# Reading side-chain changes in a nanobody against an ImmA/IrrE peptidase

Target, an ImmA/IrrE family metallo-endopeptidase sequence from Vagococcus: MQNYERLMSQHEDITYIFDKNMPSKHKGLYIDNTMYLNKNQSAIELYSTVAEEIGHHLTSYGDIIDQSIADSRRQEKKARYIASLMTVSLEGLIKCSENELVYDWECAEFLQVTIESFNEAIELYKEKLGLKFVYNNYRFSFETAGSLNIKKENYLEEI

Starting nanobody: QVQLQESGGGLVQAGGSLRLSCAASGTISSSDMMGWYRQAPGKQREWVAGIYDDGYALYADFVKGRFTISRDNAKNTVFLQMNSLKPEDTAVYYCNRGGGTSGVPLDPWGKGTQVTVSS

Backbone model:
């Protein structure tokens, strides 16, 4: 099962349509509880596309009119953050660190995401969580050179 | 800033046709969907159809081939050709743009144009 298919199976309340007539410049669109997908993309690209459109579904859940508050940029960014949580999860980043993956492209390959999606996720995490934070006993630090440092906070390992 | 003005509504017998127009002033991003929405009294506003600048169009299921959305990019105008109209189509019709890939409409809405279909 491809990762994009797994996401779709977890959100069966959405109607999914692969539209053969969709021009190549459109990868996915979400409107009226329906996701339109261009199948003319790799499985890795579809993973990012489906995650983003699920992000739009989750941020617009409920009445579309009640989502009339003004800043499409804020809503788009929230949707992309939710998509990042699904594809470039903090657990996934921990696994990259545990496998001693050094470069962003190695992590993107390991997580089966595009490098663009990986880097976007990192920037969204910096913005939302800050340059230093703790998750599940791991300390995340974004260094001045743009590198990410993840260390286990196991201070109770031995007495 | 984009301003949108709807026109072309009116009173029509069931089975009749109307053509709605949406004139836009200002720049509409090539990534934005231009859409038609409608709101019947006591109901929530619902999406009807949308179109991108390359002519790619999408329709709500209740349209069932009765409506056609089109766009004249040179005139910055979007149209909704409504055929085989039913009393259930009675509503105020609005045009709006959707931001990015989500198609979420942006405030503020225009005044809309009334469509009334008599039985």
């Amino acid at each position: 099962m491809q990762n994009y298919e797994r996401l779709m199976s977890q959100h069966e309340d959405i109607t999914y349509i692969f539209d053969k007539n969709m021009p190549s410049k459109h990868k996915g669109l979400y409107i009226d509880n329906t996701m339109y997908l261009n199948k003319n993309q790799s499985a890795i690209e579809l993973y990012s596309t489906v995650a983003e459109e699920i992000g739009h579904h989750l941020t617009s859940y409920g009445d579309i009119i009640d989502q009339s508050i003004a800043d499409s940029r804020r809503q788009e960014k929230k949707a992309r953050y939710i998509a990042s949580l699904m594809t470039v999860s903090l657990e996934g980043l921990i696994k990259c660190s545990e496998n001693e993956l050094v470069y962003d492209w190695e992590c993107a390959e390991f997580l089966q995401v595009t490098i663009e999606s990986f880097n976007e996720a990192i920037e969204l995490y910096k913005e939302k969580l800050g340059l230093k934070f703790v998750y599940n006993n791991y300390r995340f630090s974004f260094e001045t050179a743009g590198s990410l440092n993840i260390k286990k906070e196991n201070y109770l390992e031995e007495i | 800033q984009v301003q949108l003005q709807e026109s072309g509504g009116g009173l029509v017998q069931a089975g009749g046709s109307l053509r709605l127009s949406c004139a836009a002033s200002g720049t509409i991003s090539s990534s934005d969907m231009m859409g038609w929405y409608r709101q019947a009294p006591g109901k929530q506003r619902e999406w009807v159809a949308g179109i991108y600048d390359d002519g790619y169009a999408l329709y709500a299921d209740f349209v069932k081939g009765r409506f056609t959305i089109s766009r004249d990019n040179a005139k910055n105008t979007v149209f909704l050709q409504m055929n085989s109209l039913k009393p259930e189509d009675t509503a105020v019709y609005y045009c709006n743009r959707g931001g990015g890939t989500s198609g979420v409409p942006l405030d503020p809405w225009g005044k809309g144009t009334q469509v009334t279909v008599s039985s």

The site combines target strands (D19, L29, Y30, I31, Y36), loops (K25, H26, D32, D63 to D66) and helices (E53, H56, S72, E76). Initially, the binder's CDR2 lies against target K25 and H26, its M33 and W47 against I31, and its CDR3 against the helices.

Both chains are numbered sequentially, without an antibody scheme. All structures and binding outcomes are computed estimates, and none has been measured. Each step alters the baseline, the best design so far.

## Step 1: G103R

Is the G103R variant a stronger or weaker binder than the baseline?

Prediction: Neither, it is about on par.

In CDR3, G103 only brushes target Y30 and I31. Arginine grazes target G28, L29, E53 and H56 but forms no salt bridge with E53, so its charge apparently adds little. The baseline stays.

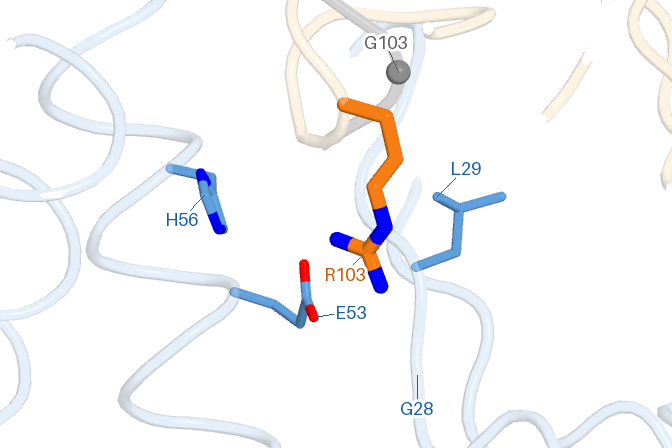
G103R near target G28, L29, E53 and H56, with the old side chain gray, the new one orange and the target's residues blue. These views use one predicted model apiece and draw its polar contacts as dashes; only those that persist from model to model count as bonds in the text.

## Step 2: G99S

Rank G99S against the baseline: which binds more strongly?

Prediction: The variant appears stronger.

In CDR3, G99 barely reaches target S72 and E76. Serine supplies a hydroxyl and hydrogen-bonds to E76. Binder Y37 also gains packing on target I65, and binder R45 a salt bridge to D66. Together these may outweigh lost packing on target L29 and I31. G99S joins the baseline.

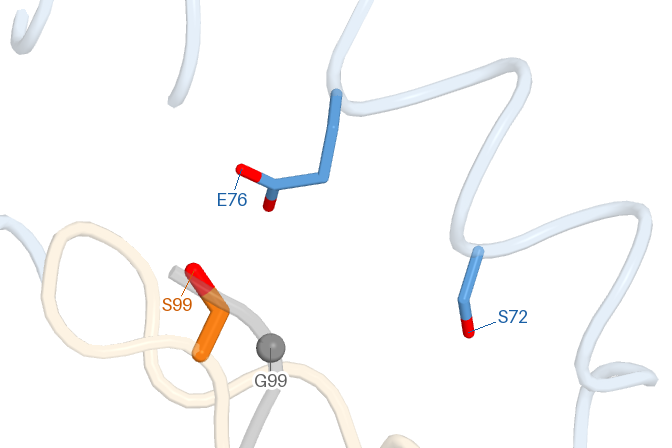
G99S with target S72 and E76.

## Step 3: S31D, Y52L and S99N

Can S31D, Y52L and S99N together be regarded as beneficial for engaging the target?

Prediction: No, they are detrimental.

Binder position 31, in CDR1, has no steady contact either way. In CDR2, L52 keeps tyrosine's packing on target H26 and adds L29. Binder N99 trades the hydrogen bond to target E76 for bonds to S72, while framework packing on target D63, I65 and D66 disappears. No single replacement can be blamed, and none is kept.

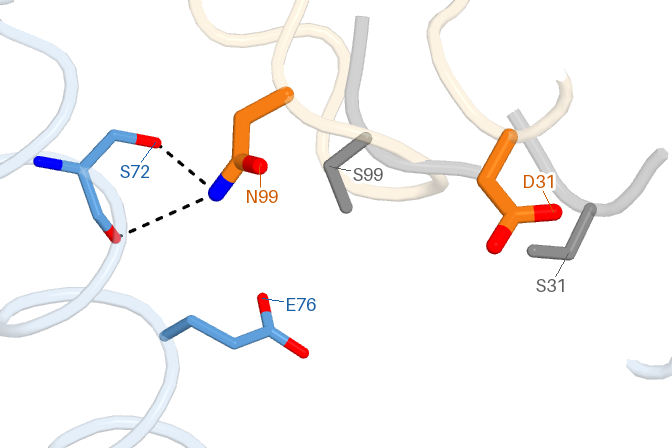
S99N and S31D, with target S72 and E76.

## Step 4: S30L and Y52L

Do S30L and Y52L reduce affinity for the target?

Prediction: Yes, they reduce it.

In CDR1, S30 skims target K25, whereas leucine finds no steady partner. Binder L52 again packs on target H26 and L29, but the nanobody shifts and loses framework packing on target D63 and I65, a possible source of the cost. The pair is dropped.

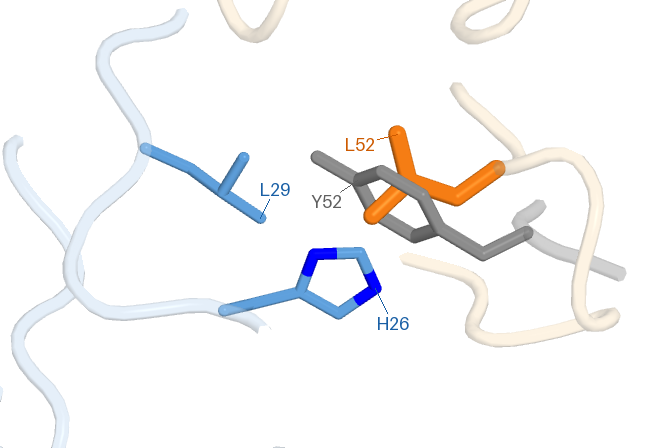
Y52L with target H26 and L29.

## Step 5: L106V

What is the net effect of L106V on binding?

Prediction: A net loss.

In CDR3, L106 just reaches target I69, and the shorter valine contacts nothing steadily. Framework packing on target D63 and I65 also goes, suggesting that leucine helps indirectly, perhaps by supporting the loop. Leucine stays.

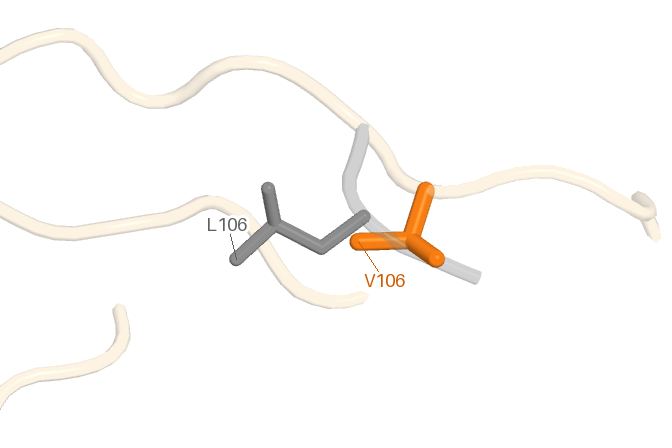
L106V, with the old binder laid onto the new pose and no target residue close enough to draw.

## Step 6: M33L, G98F and S99N

Is the variant with M33L, G98F and S99N a stronger or weaker binder?

Prediction: Stronger.

In CDR3, G98 has no steady contact, while phenylalanine packs on hydrophobic target I31. Binder Y37 joins it there, and binder W47 gains hydrogen bonds to target D32 and Y36. Binder position 33 still only grazes target L29 and I31, and N99 gives up serine's bond to target E76. Covering I31 plausibly explains the gain, though F98 is not tested alone. All three carry forward.

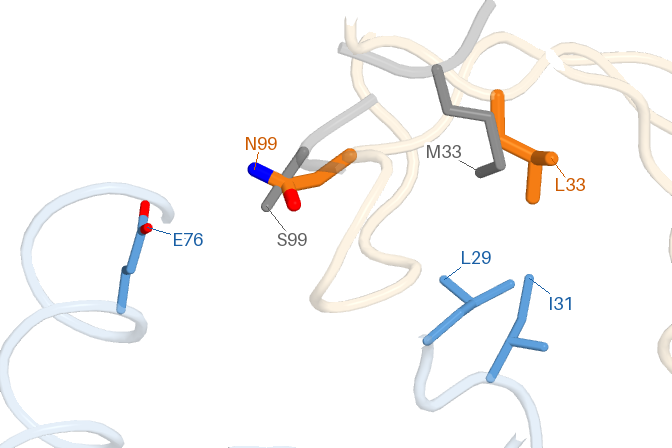
S99N and M33L, with target L29, I31 and E76.

## Step 7: S30L, S31D and Y52L

Rank the variant with S30L, S31D and Y52L against the baseline: which binds more strongly?

Prediction: The baseline, by a wide margin.

Binder position 30 loses its faint touch on target K25, position 31 still has no steady partner, and L52 packs on target H26 as tyrosine does. Binder L33 takes over from F98 on target I31. These modest changes hardly explain so large a loss. The baseline stands.

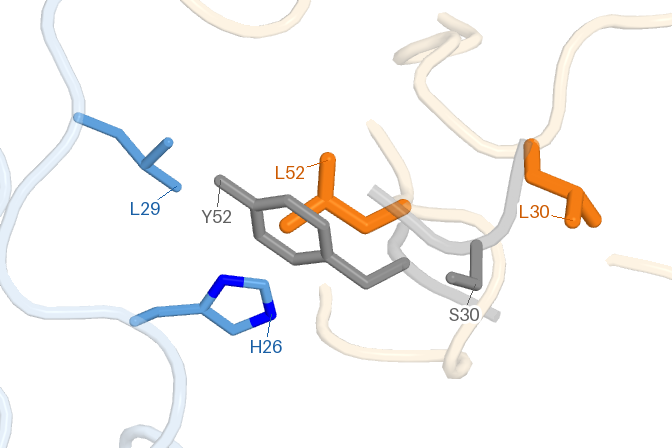
Y52L and S30L, with target H26 and L29.

## Step 8: S31D and Y52L

Can S31D with Y52L be considered beneficial for engaging the target?

Prediction: No, the pair is highly detrimental.

The replaced residues keep their contact patterns, but binder D53 loses its salt bridge to target K25, Y56 its packing on H26, and Y37 its packing on I31. Tyrosine's ring may help organize CDR2. Y52L appears in every losing combination so far, but never alone, so its role remains an inference. Neither is kept.

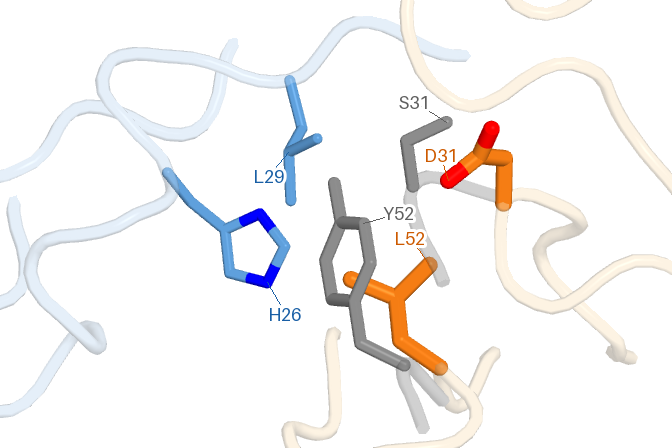
Y52L and S31D, with target H26 and L29.

## Step 9: T101G and P105R

Do T101G and P105R reduce affinity for the target?

Prediction: No, they raise it.

In CDR3, T101 has a backbone hydrogen bond to target Y30, which glycine gives up for glancing contacts. Binder P105 packs on target I64. Arginine instead forms a salt bridge with target D63, packs on I65 and bonds backbone to backbone with D66, using an amide hydrogen that proline lacks. Binder V104 gains packing on target I64 and I65. Both replacements enter the baseline.

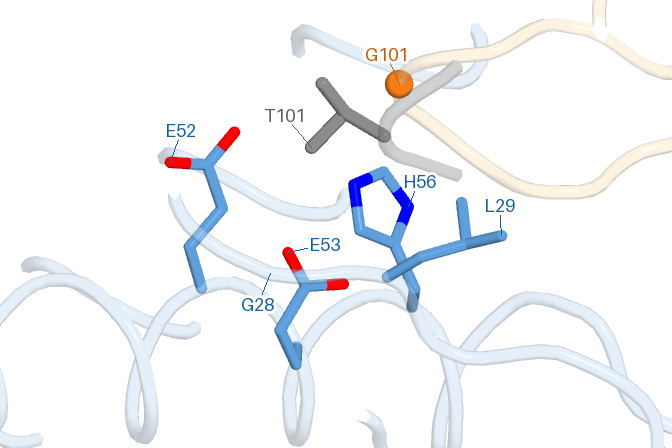
T101G with target G28, L29, E52, E53 and H56.

## Step 10: R105P

What is the net effect on binding of R105P?

Prediction: A net loss.

Proline returns to target I64, giving up arginine's contacts with D63, I65 and D66. Backbone bonds to target Y30 form but evidently do not compensate. Because binder G101 remains, this isolates a contribution from arginine, whose charge and free backbone amide seem to suit this acidic loop. R105 stays.

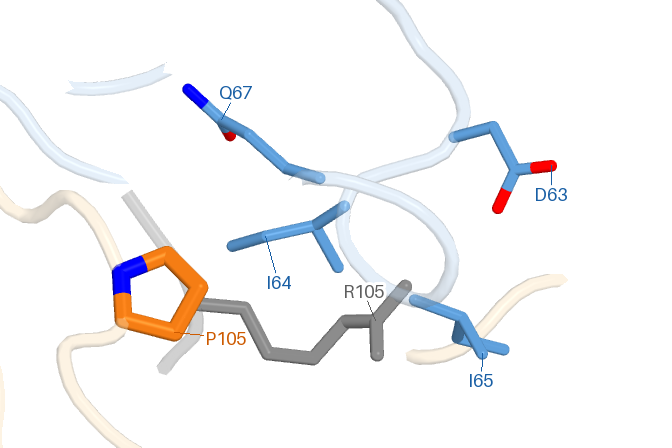
R105P with target D63, I64, I65 and Q67.

## Step 11: G100F, G103Y and V104L

Is the variant with G100F, G103Y and V104L a stronger or weaker binder?

Prediction: Much weaker.

Two barely engaged CDR3 glycines become aromatics: F100 packs on target K25 and H26, while Y103 packs on Y30 and H56 and hydrogen-bonds to Y30 and E53. However, binder position 104 leaves target I64, I65, D66 and Q75 for S72 and R73. The nanobody shifts, and its W47 loses hydrogen bonds to target D32 and Y36. The combined bulk probably displaces better contacts. All three are dropped.

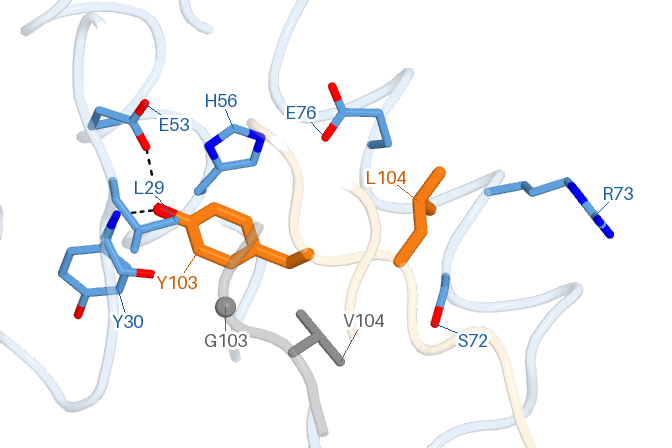
G103Y and V104L, with target L29, Y30, E53, H56, S72, R73 and E76.

## Step 12: D54N

Rank D54N against the baseline: which binds more strongly?

Prediction: The baseline appears far stronger.

In CDR2, D54 packs against target K25, forms a salt bridge with it and hydrogen-bonds to H26. Asparagine loses all of this and merely brushes target P23. Since the side chains are similar in size, the negative charge seems decisive. Aspartate stays.

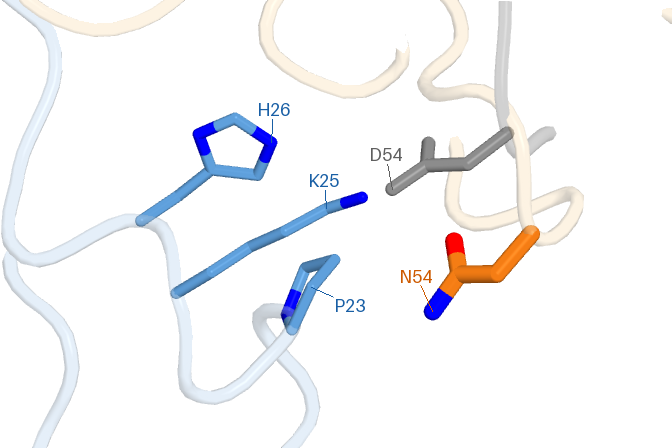
D54N with target P23, K25 and H26.

## Step 13: D54W

Can D54W be regarded as beneficial for engaging the target?

Prediction: No, it is very detrimental.

Tryptophan packs on target H26 but replaces neither the salt bridge to K25 nor the hydrogen bond. As with asparagine, binder Y56 loses its packing on H26. Aromatic surface appears a poor substitute for charge here, so D54 remains.

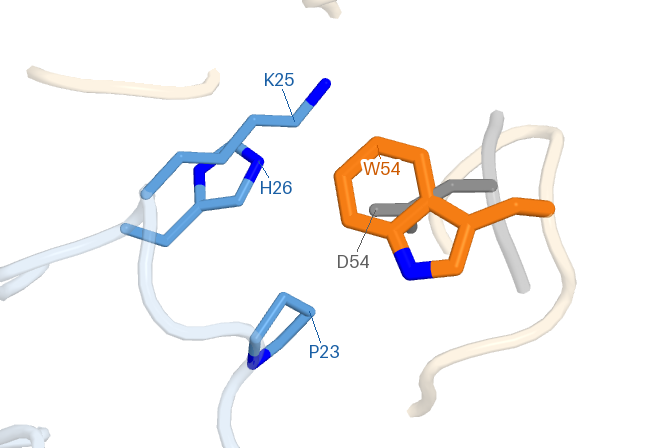
D54W with target P23, K25 and H26.

## Step 14: Y56V and S102Y

Do Y56V and S102Y reduce affinity for the target?

Prediction: Yes, sharply.

In CDR2, Y56 hydrogen-bonds to target D19 and packs on D19, M22, P23 and H26. In CDR3, S102 rests on target H56. The variant cannot be placed reliably, so its contacts are unknown. Valine lacks tyrosine's reach and hydroxyl, and Y102 may crowd its site; either could be responsible. Both are discarded.

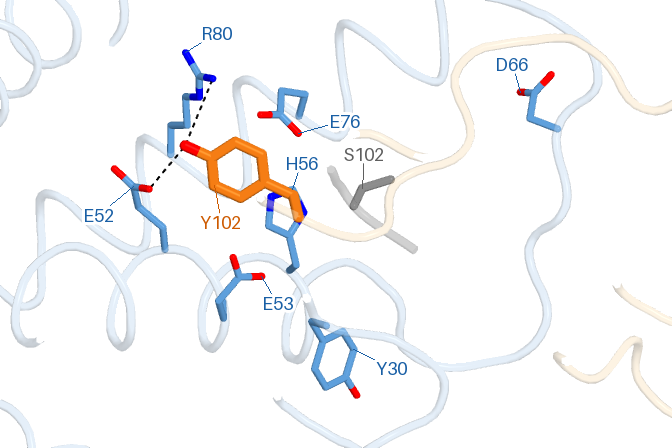
S102Y with target Y30, E52, E53, H56, D66, E76 and R80.

## Step 15: D107N

What is the net effect of D107N on binding?

Prediction: Essentially none.

Both side chains at this CDR3 position only graze target I65. The same swap is costly at binder position 54, but here there is no salt bridge to lose. The baseline is unchanged.

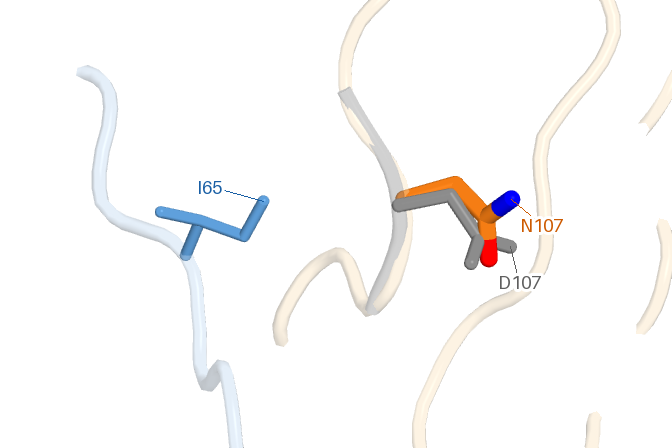
D107N with target I65.

## What the target wants from a binder

The best design is that of step 9, carrying M33L, G98F, S99N, T101G and P105R. It is predicted to bind far better than the starting nanobody, with a confidently modelled interface.

Final nanobody: QVQLQESGGGLVQAGGSLRLSCAASGTISSSDLMGWYRQAPGKQREWVAGIYDDGYALYADFVKGRFTISRDNAKNTVFLQMNSLKPEDTAVYYCNRFNGGSGVRLDPWGKGTQVTVSS

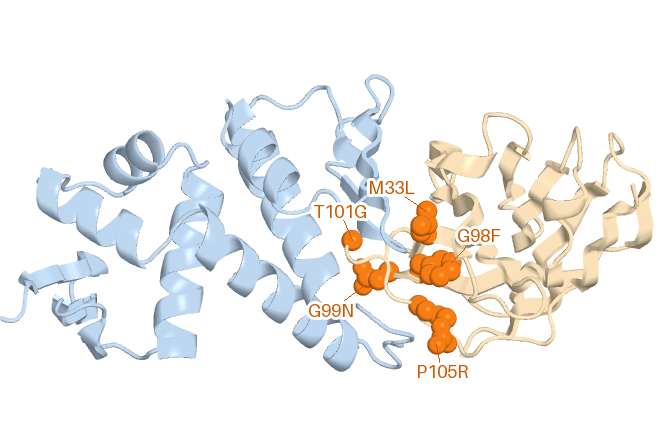
The final complex, with the target pale blue, the binder pale orange and side chains that differ from the start as orange spheres.

The predictions favor an acidic CDR2 facing target K25 and H26, above all aspartate at binder position 54, alongside D53. They favor keeping binder Y52 and Y56, although neither is tested alone. Target I31 appears to suit aromatic cover from binder Y37, W47 and F98. Against the target loop from D63 to D66, the preferred arrangement is compact, hydrophobic V104 beside positively charged R105, with leucine retained at 106.

The predictions argue against removing the charge at binder position 54, restoring proline at 105, combining Y52L with the CDR1 replacements tried, or enlarging 100, 103 and 104 together. Arginine at 103 and asparagine at 107 appear tolerated but offer no expected gain.